# Reshaping an antibody against a phage BMC domain protein

The surface this antibody covered in the models had two parts: a stretch of β-strands, dotted with small hydrophobic side chains and charged groups, and a neighboring run of loop and short helix rich in serine and tyrosine. It belonged to a BMC domain-containing protein from an unclassified Caudoviricetes phage. All structures and binding effects described here were computed, and none was measured.

Target sequence: MMGRMQVKDVESTKRVLSMADDQSKLILTEALGSGVAVIEVAGSSYSAYASIVLDKESAVILGERLIEFGSQP

Starting antibody Fv: VH: EVQLVESGGGVVQPGRSLRLSCAASEFDFMYYPMHWVRQAPGKGLEWVALITLMGGIIYYADSVKGRFTISRDNSKNTLYLQMNSLRAEDTAVYYCARDDYSSDSGSHGLGVWGQGTTVTVSS VL: EIVMTQSPAFMSATPGDKVNISCKASQDVSSFLNWYQQKPGEAAIFIIQEASKLQPGISPRFSGSGYGTDFTLTINNIESEDAAYYFCLQTHDTPFTFGGGTKVEIK

Folding the sequences together gives this model.
């Protein structure tokens, strides 16, 4: 089963993008005005939790590569 | 010196609400998952809740689920616990704790604790 | 939830003794097992992370071992300052769960 993306602005100070498949959850959170975003991944167990903090430059690089992939026929 | 300072404890009647705060200082608060742990008088330790860096992932102990809400304000370096529908069994010293999460191993450790704030729920 | 069983519940030791405290998990927790020391009226102090990793500033008289479901905290050459409650904590999965504690007294 493919992950299904949901986009929420859950508070005026942050924006949340979430996606899940059968086995894991991915959450991208940005604090508006903070200069960073956080990607969090959780599996079926908290011991599979991981996070990475992205600055704006890294976020642009990642976003461009995802768009390139998604635009392929 | 790394510090966590809890506040907001008190004596309340069953069914009432309290909000606990935990002020963090001398470390970069946003980079750490945070926890609440409680200890009833004369009893052992009980984990209550955790919240990750931006609040994207939150977990509760079954005993408090639906009644307690953990939250954090990273701009104020403050962790919160909203406690609603309080019961006598919620009587405890409440500690906040910093999670010294290691990305290399995936290990969690409650490495820094506050001094605790006391909540007493009695009629 | 994962139940953590500590034994013994209480022990008395003489200065210089080697003591072992057992913590057993109801399910496999891999190496995600921590140890804490708590003196009356105080917050807990983190002593061992990930079964065996001694925390900075903690006496090397303390050591930890185990994997999966059976874990041991060892205190070598015990001193009067080691009198305290000791708790294990599994962090493999939520809810995180503590053992019931072991009270250590020094004669």
């Amino acid at each position: 089963m493919m992950g299904r993306m949901q986009v929420k602005d859950v508070e005026s100070t942050k924006r949340v993008l979430s996606m899940a498949d059968d086995q894991s959850k991915l959450i991208l959170t940005e604090a508006l005005g903070s200069g960073v975003a956080v990607i969090e991944v959780a599996g079926s167990s908290y011991s599979a939790y991981a996070s990475i903090v992205l600055d704006k430059e890294s976020a642009v690089i990642l976003g461009e590569r995802l768009i390139e992939f998604g635009s392929q026929p | 010196e790394v510090q966590l300072v809890e506040s907001g404890g008190g004596v309340v009647q069953p069914g009432r609400s309290l909000r606990l705060s935990c002020a963090a200082s001398e470390f970069d608060f946003m980079y750490y998952p945070m926890h609440w742990v409680r200890q009833a008088p004369g009893k052992g330790l009980e984990w209550v809740a955790l919240i990750t860096l931006m609040g994207g992932i939150i977990y509760y102990a079954d005993s408090v689920k639906g009644r307690f809400t953990i939250s954090r304000d990273n701009s104020k370096n403050t962790l919160y616990l909203q406690m609603n529908s309080l019961r006598a069994e919620d009587t405890a010293v409440y500690y906040c704790a910093r999670d010294d999460y290691s990305s290399d191993s995936g290990s969690h450790g409650l490495g820094v604790w506050g001094q605790g704030t006391t909540v007493t729920v009695s009629s | 939830e994962i139940v953590m069983t500590q034994s013994p519940a209480f022990m008395s030791a003489t200065p210089g003794d080697k003591v072992n405290i057992s913590c057993k998990a109801s399910q496999d927790v891999s190496s995600f097992l921590n140890w804490y020391q708590q003196k009356p009226g105080e917050a807990a102090i983190f002593i061992i992370q990930e079964a065996s990793k001694l925390q900075p500033g903690i006496s090397p008289r303390f050591s930890g071992s185990g994997y999966g479901t059976d874990f041991t905290l060892t205190i070598n050459n015990i001193e009067s300052e080691d009198a305290a409650y000791y708790f294990c904590l599994q962090t493999h999965d939520t809810p995180f769960t503590f053992g019931g504690g072991t009270k250590v007294e020094i004669k």

Binder residues carry HC or LC for the heavy or light chain, and residues without a prefix belong to the target. Numbering is sequential along each chain, not by an antibody scheme.

At the start, CDR-H1 and CDR-H2 lay across the strands, while side chains from both chains gathered around Tyr46 in the helix. Each step applied substitutions to the current lead, the best design up to that point, and was judged against it.

## Step 1: HC G56E/Y101R

The predicted consequence of HC G56E/Y101R for complex formation was a gain. In CDR-H2, HC Gly56 had only grazed Ile27 and Glu40. The glutamate formed a salt bridge with Lys14 and rested its carbon stem on Val16 and Ile27, a natural match for a positive charge beside a greasy patch.

In CDR-H3, HC Arg101 gave up the tyrosine's packing and backbone hydrogen bond with Tyr49 and touched Ala50 instead. Elsewhere, HC Leu53 reached Ser51, HC Asp99 hydrogen-bonded to Tyr46, and HC His108 bonded to the Tyr49 backbone. This step could not divide the credit, and both substitutions were carried forward.

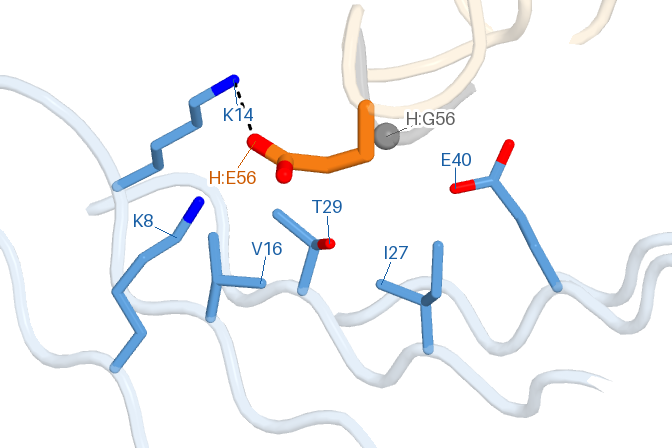
HC G56E near Lys14, Val16 and Ile27, with the old side chain in gray, the new one in orange and target residues in blue. Here and below, any dashes link polar atoms that lie close in one sampled model; some don't hold up in repeat predictions, and the text doesn't count them.

## Step 2: HC P33A

With HC P33A, predicted affinity went down. The CDR-H1 proline had only brushed Tyr46 and Tyr49, and alanine still brushed Tyr46. However, HC Leu53 lost Val38 and Ser51, and HC Arg101 lost Ala50. Proline's rigid ring may have helped position the surrounding loops, so it stayed.

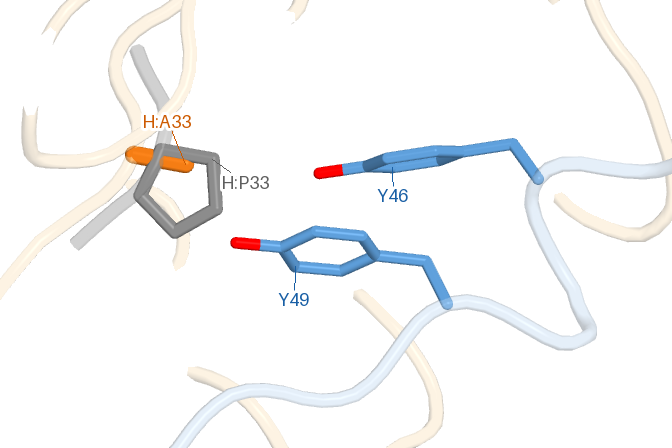
HC P33A beside Tyr46 and Tyr49.

## Step 3: HC T52N

After HC T52N, the binder was predicted to hold the target far more loosely than the current lead did. Like the CDR-H2 threonine, asparagine hydrogen-bonded to Glu40 and lay against Tyr49, and it added packing with Glu40.

Nearby contacts were reshuffled: CDR-H3 gained backbone hydrogen bonds to Tyr46 and Tyr49, while the links from HC Leu53 to Ser51, HC Asp99 to Tyr46 and HC Arg101 to Ala50 disappeared. Threonine's compact, branched shape may have fitted better, but the contacts did not explain so large a drop.

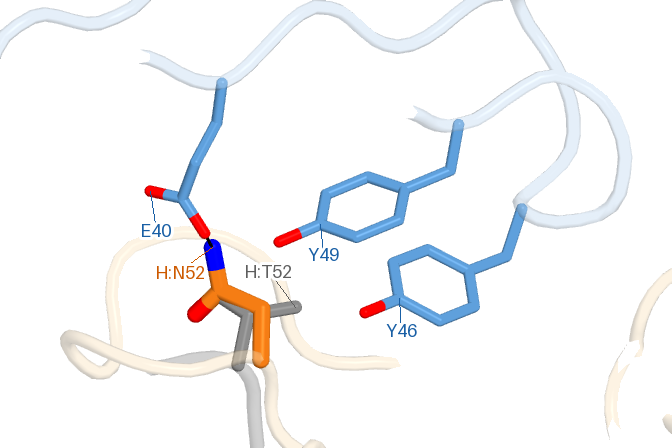
HC T52N with Glu40, Tyr46 and Tyr49.

## Step 4: HC I57A

HC I57A was flagged as probably a far looser binder than the current lead. The CDR-H2 isoleucine had spanned Ile27 and Tyr49, joining the two parts of the site. The alanine variant could not be placed reliably on the target, so its contacts were unknown. A methyl group was presumably too small to fill that hydrophobic gap.

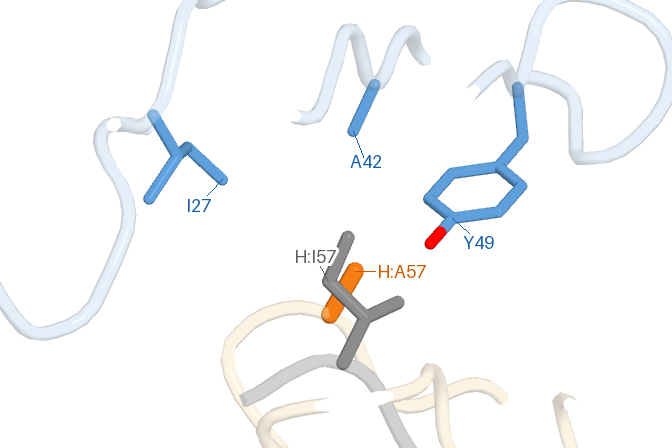
HC I57A among Ile27, Ala42 and Tyr49.

## Step 5: HC M30F and LC T94K

As a result of HC M30F and LC T94K, computed affinity decreased. In CDR-H1, phenylalanine traded methionine's contact with Val36 for Val38 and Val53, while HC Leu53 lost Val38 and Ser51. In CDR-L3, lysine hardly reached Tyr46, against which the threonine had sat.

HC Asp99 also lost its bond to Tyr46, and new contacts from HC Arg101 and LC His92 evidently did not compensate. Either substitution could have been responsible, and neither was kept.

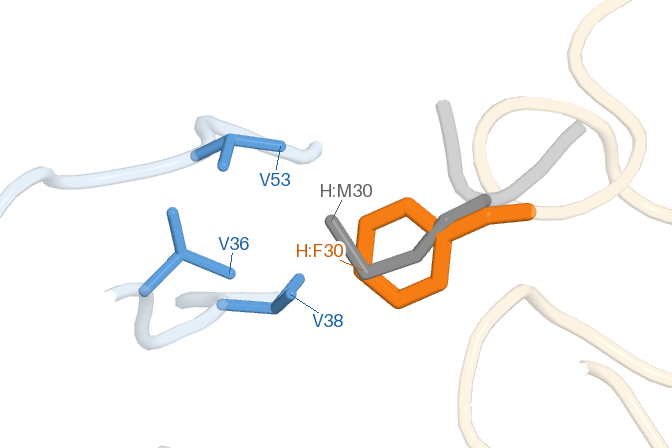
HC M30F over Val36, Val38 and Val53.

## Step 6: HC M30R/M54H

For HC M30R/M54H, the modelled effect on complex formation was a loss. Arginine made only glancing contact with Ser34 and Val36. HC Met54 in CDR-H2 had spread over Thr29, Ala31 and Val38, with its backbone hydrogen-bonded to Lys14, whereas histidine retained just Thr29. Both changes put polar groups on a largely nonpolar surface, a plausible cost, though their effects could not be separated.

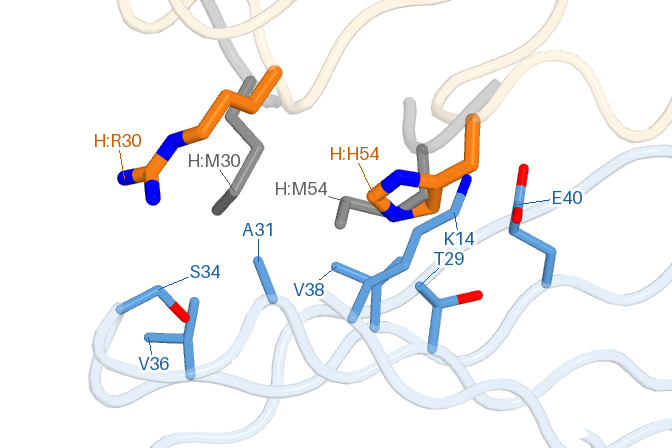
HC M54H and HC M30R with Lys14, Thr29, Ala31, Ser34, Val36 and Val38.

## Step 7: HC P33I and LC D93T

Pairing HC P33I with LC D93T sent predicted affinity down. Isoleucine settled against Tyr49, which proline had only skimmed. But LC Asp93 in CDR-L3 had leaned on Ser45 and hydrogen-bonded to the Tyr46 backbone, and threonine made no lasting contact. As in step 2, replacing the proline came with lost contacts to Ser51 and Ala50, so either change might have hurt.

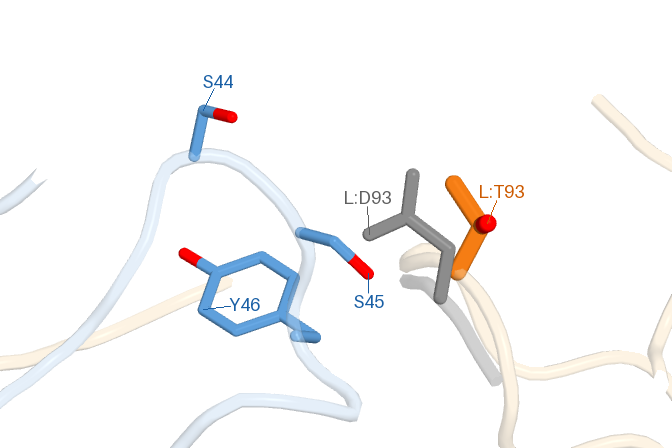
LC D93T next to Ser44, Ser45 and Tyr46.

## Step 8: HC Y59F

After HC Y59F, the binder was expected to hold on about as tightly as the current lead. In this background, either ring at this CDR-H2 position only brushed Tyr46. HC His108 lost its bond to the Tyr49 backbone at no evident cost. The hydroxyl seemed dispensable, but with nothing gained, the tyrosine stayed.

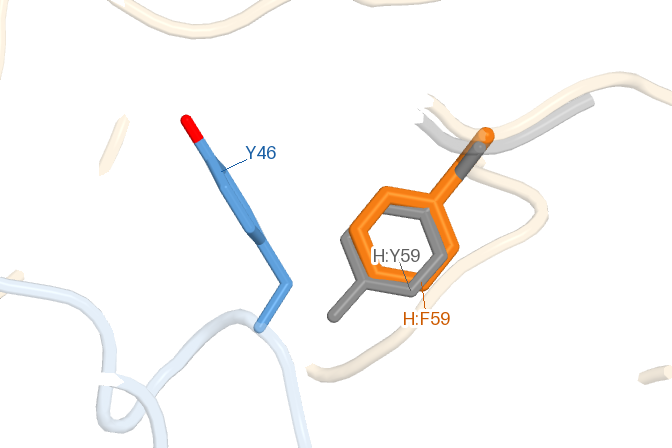
HC Y59F beside Tyr46.

## Step 9: HC M30L

HC M30L came out as probably tighter than the current lead in the predictions. Leucine shifted the contact from Val36 to Val38 and Val53, and LC His92 gained a hydrogen bond to Ser47. Phenylalanine had reached the same valines in step 5, but this time HC Leu53 kept its contacts. A compact aliphatic side chain may have shared the patch more easily. The substitution joined the lead.

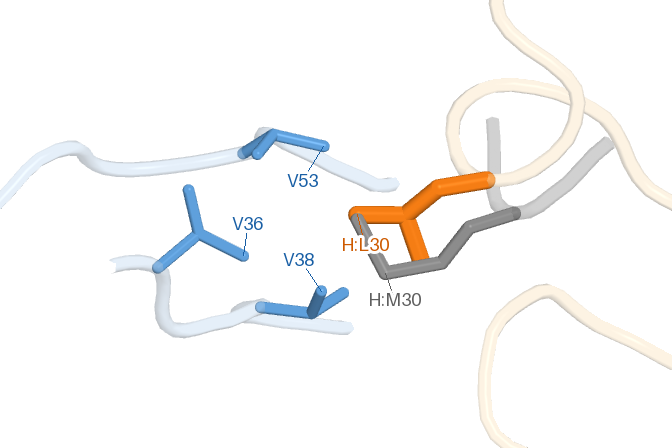
HC M30L over Val36, Val38 and Val53.

## Step 10: HC D99E

With HC D99E, computed affinity increased. The aspartate in CDR-H3 had hydrogen-bonded to Tyr46. Glutamate kept that bond and also nestled against the residue, probably thanks to its extra methylene. HC Tyr59 closed in on Tyr46 too, and LC His92 made a backbone-to-backbone bond with it, although HC Leu30 slipped off Val53. This design became the current lead.

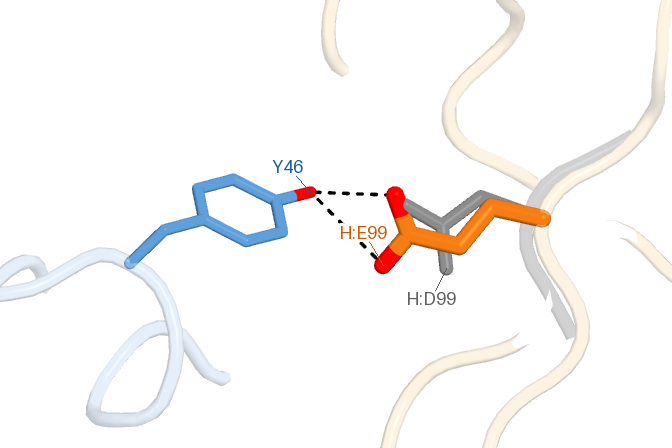
HC D99E beside Tyr46.

## Step 11: HC L50A/L53F

The predicted consequence of HC L50A/L53F, both in CDR-H2, was a large loss in complex formation. HC Leu50 had pressed against Tyr46, and alanine fell short of the target. HC Phe53 touched Val38 and Ser51 just as leucine had. A gap beside Tyr46 was the visible defect, but the bulkier phenylalanine could also have contributed.

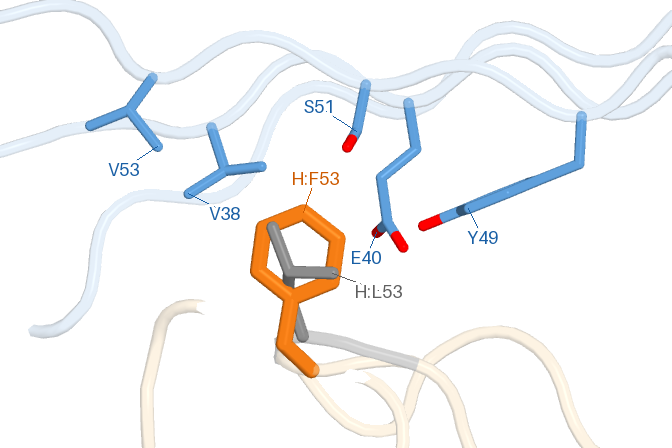
HC L53F with Val38, Ser51 and neighboring target residues.

## Step 12: HC L50Y

HC L50Y sent predicted affinity sharply down. Tyrosine still touched Tyr46, but HC Tyr59 lost that residue, and hydrogen bonds from LC His92 to Ser47 and from LC Asp93 to the Tyr46 backbone broke. The larger ring probably crowded the pocket. Together with step 11, this suggested that leucine was about the size the space allowed.

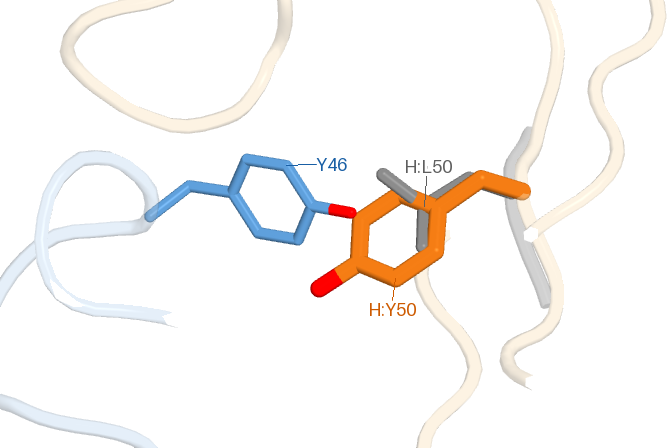
HC L50Y beside Tyr46.

## Step 13: HC L30W

After HC L30W, the modelled grip was looser than the current lead's. By now HC Leu30 only skimmed Val36, Val38 and Val53. Tryptophan made firmer contact with Val36 and Val53, but HC Leu53 lost Val38, as it had with phenylalanine in step 5. An aromatic ring here seemed to gain contact at its neighbor's expense.

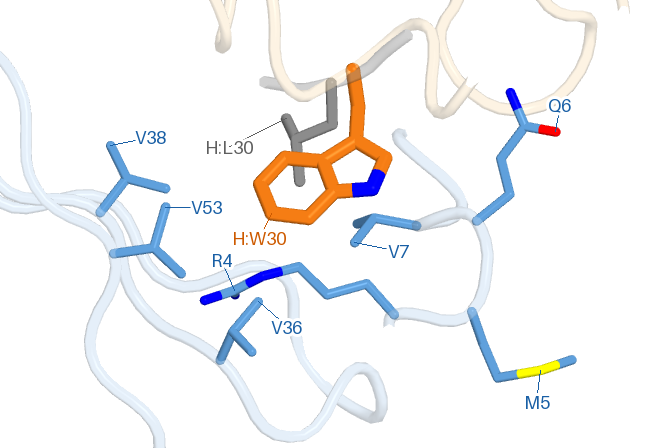
HC L30W near Val36, Val38 and Val53, with the old binder overlaid on the new pose.

## Step 14: HC L30S/L53F

HC L30S/L53F was flagged as probably binding far more loosely than the current lead. Serine lost leucine's light touch on the valines, while HC Phe53 again met Val38 and Ser51. HC Met54 and HC Ile57 gained packing around Glu40, but HC Tyr31 lost Val53, HC Met54 lost Ala31 and LC Phe32 lost Ser47. Both designs with HC L53F fared very poorly, which cast suspicion on it, though it was never tried alone.

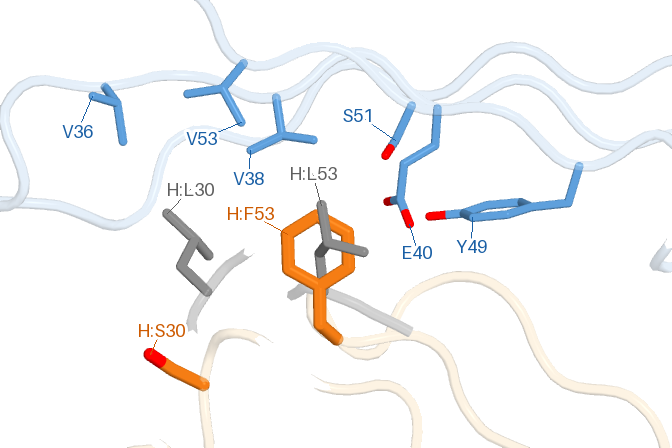
HC L53F and HC L30S with Val36, Val38, Ser51 and Val53.

## Step 15: HC E56G

As a result of the reversion HC E56G, predicted affinity decreased. The Lys14 salt bridge and the packing against Val16 and Ile27 went, leaving glycine faintly touching Ile27 and Glu40, and HC Tyr59 drew away from Tyr46. This isolated one half of step 1 and showed that the glutamate contributed in its own right.

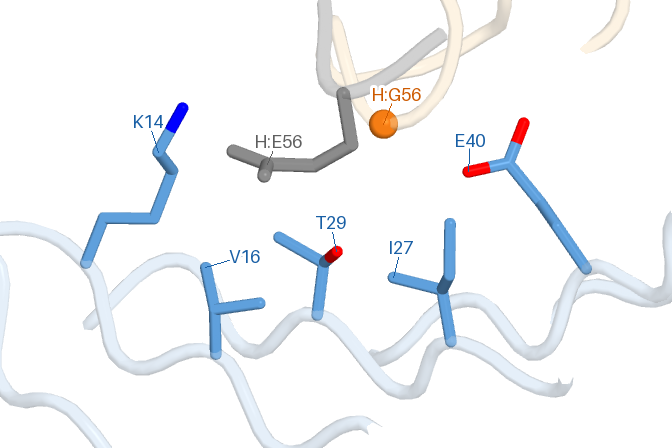
HC E56G near Lys14, Val16, Ile27 and Glu40.

## Step 16: LC D93N

LC D93N made no clear difference to modelled complex formation. Asparagine preserved both the Ser45 contact and the hydrogen bond to the Tyr46 backbone, which threonine had lost in step 7. Shape and hydrogen bonding therefore seemed to matter more than charge. The lead kept its aspartate.

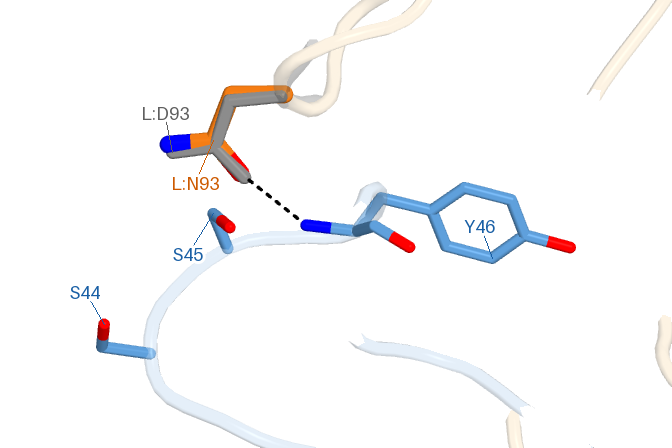
LC D93N next to Ser44, Ser45 and Tyr46.

## Step 17: HC G106S

With HC G106S, predicted affinity stayed flat. Neither glycine nor serine made persistent contact with the target from this part of CDR-H3, so the added hydroxyl apparently had nothing to engage. The lead was unchanged.

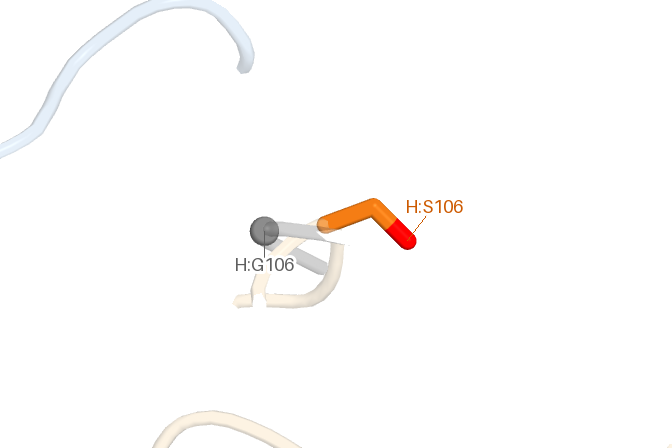
HC G106S, with no target residue close enough to be drawn.

## Step 18: HC E56W

After HC E56W, the binder was predicted to hold on more loosely than the current lead. Tryptophan still covered Val16 and Ile27 and added a hydrogen bond to Thr29, but it could not form the salt bridge. HC Met54 also lost Ala31 and its backbone bond to Lys14. Since glycine and tryptophan both did worse than glutamate, pairing with Lys14 probably mattered more than bulk.

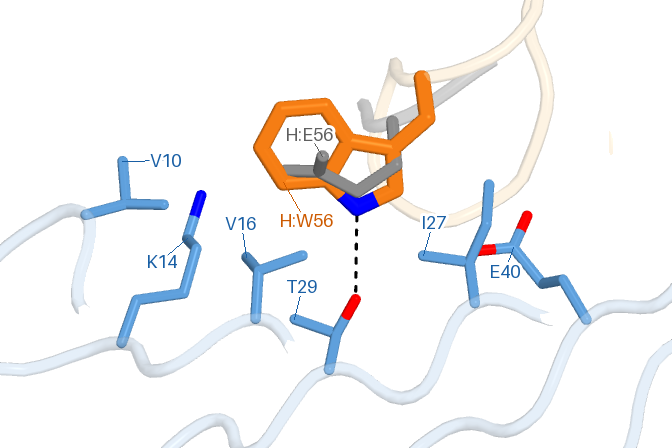
HC E56W near Lys14, Val16, Ile27 and Thr29.

## The final design

The best design was the lead from step 10, carrying HC M30L/G56E/D99E/Y101R. It was predicted to bind far better than the starting antibody, with moderate confidence in the modelled interface. HC Arg101 ended up hydrogen-bonded to Ser51, though its own contribution was never isolated.

Final antibody Fv: VH: EVQLVESGGGVVQPGRSLRLSCAASEFDFLYYPMHWVRQAPGKGLEWVALITLMGEIIYYADSVKGRFTISRDNSKNTLYLQMNSLRAEDTAVYYCAREDRSSDSGSHGLGVWGQGTTVTVSS VL: EIVMTQSPAFMSATPGDKVNISCKASQDVSSFLNWYQQKPGEAAIFIIQEASKLQPGISPRFSGSGYGTDFTLTINNIESEDAAYYFCLQTHDTPFTFGGGTKVEIK

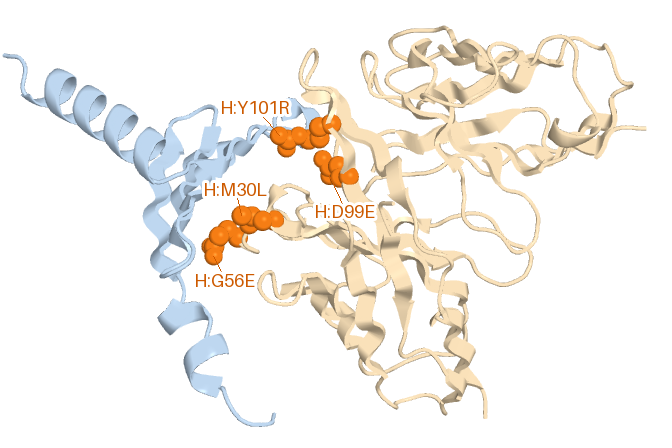
The whole final complex, with the target in pale blue, the binder in pale orange and side chains that differ from the start as orange spheres.

## What this target wants from a binder

The predictions favored a snug pocket around Tyr46, with a medium aliphatic side chain at HC 50 and glutamate over aspartate at HC 99. HC Tyr59, HC His108, LC Thr94 and LC Phe96 completed the lining, and phenylalanine served equally well at HC 59. Alongside, LC His92 and either aspartate or asparagine at LC 93 hydrogen-bonded to the target's backbone.

On the strands, the predictions favored glutamate at HC 56 to meet Lys14, threonine at HC 52 facing Glu40, and isoleucine at HC 57 between Ile27 and Tyr49. The best design covered the patch around Val38 with moderately sized, nonaromatic hydrophobes: HC Leu53, HC Met54 and, at the edge, HC Leu30. Proline was preferred at HC 33 despite its slight contact.

The clearest changes to avoid were shrinking HC 57, asparagine at HC 52, and large rings at HC 30, 50 or 56. Phenylalanine at HC 53, alanine at HC 50, lysine at LC 94, threonine at LC 93 and polar residues at HC 30 or 54 were also suspect, though each was tried only alongside another substitution.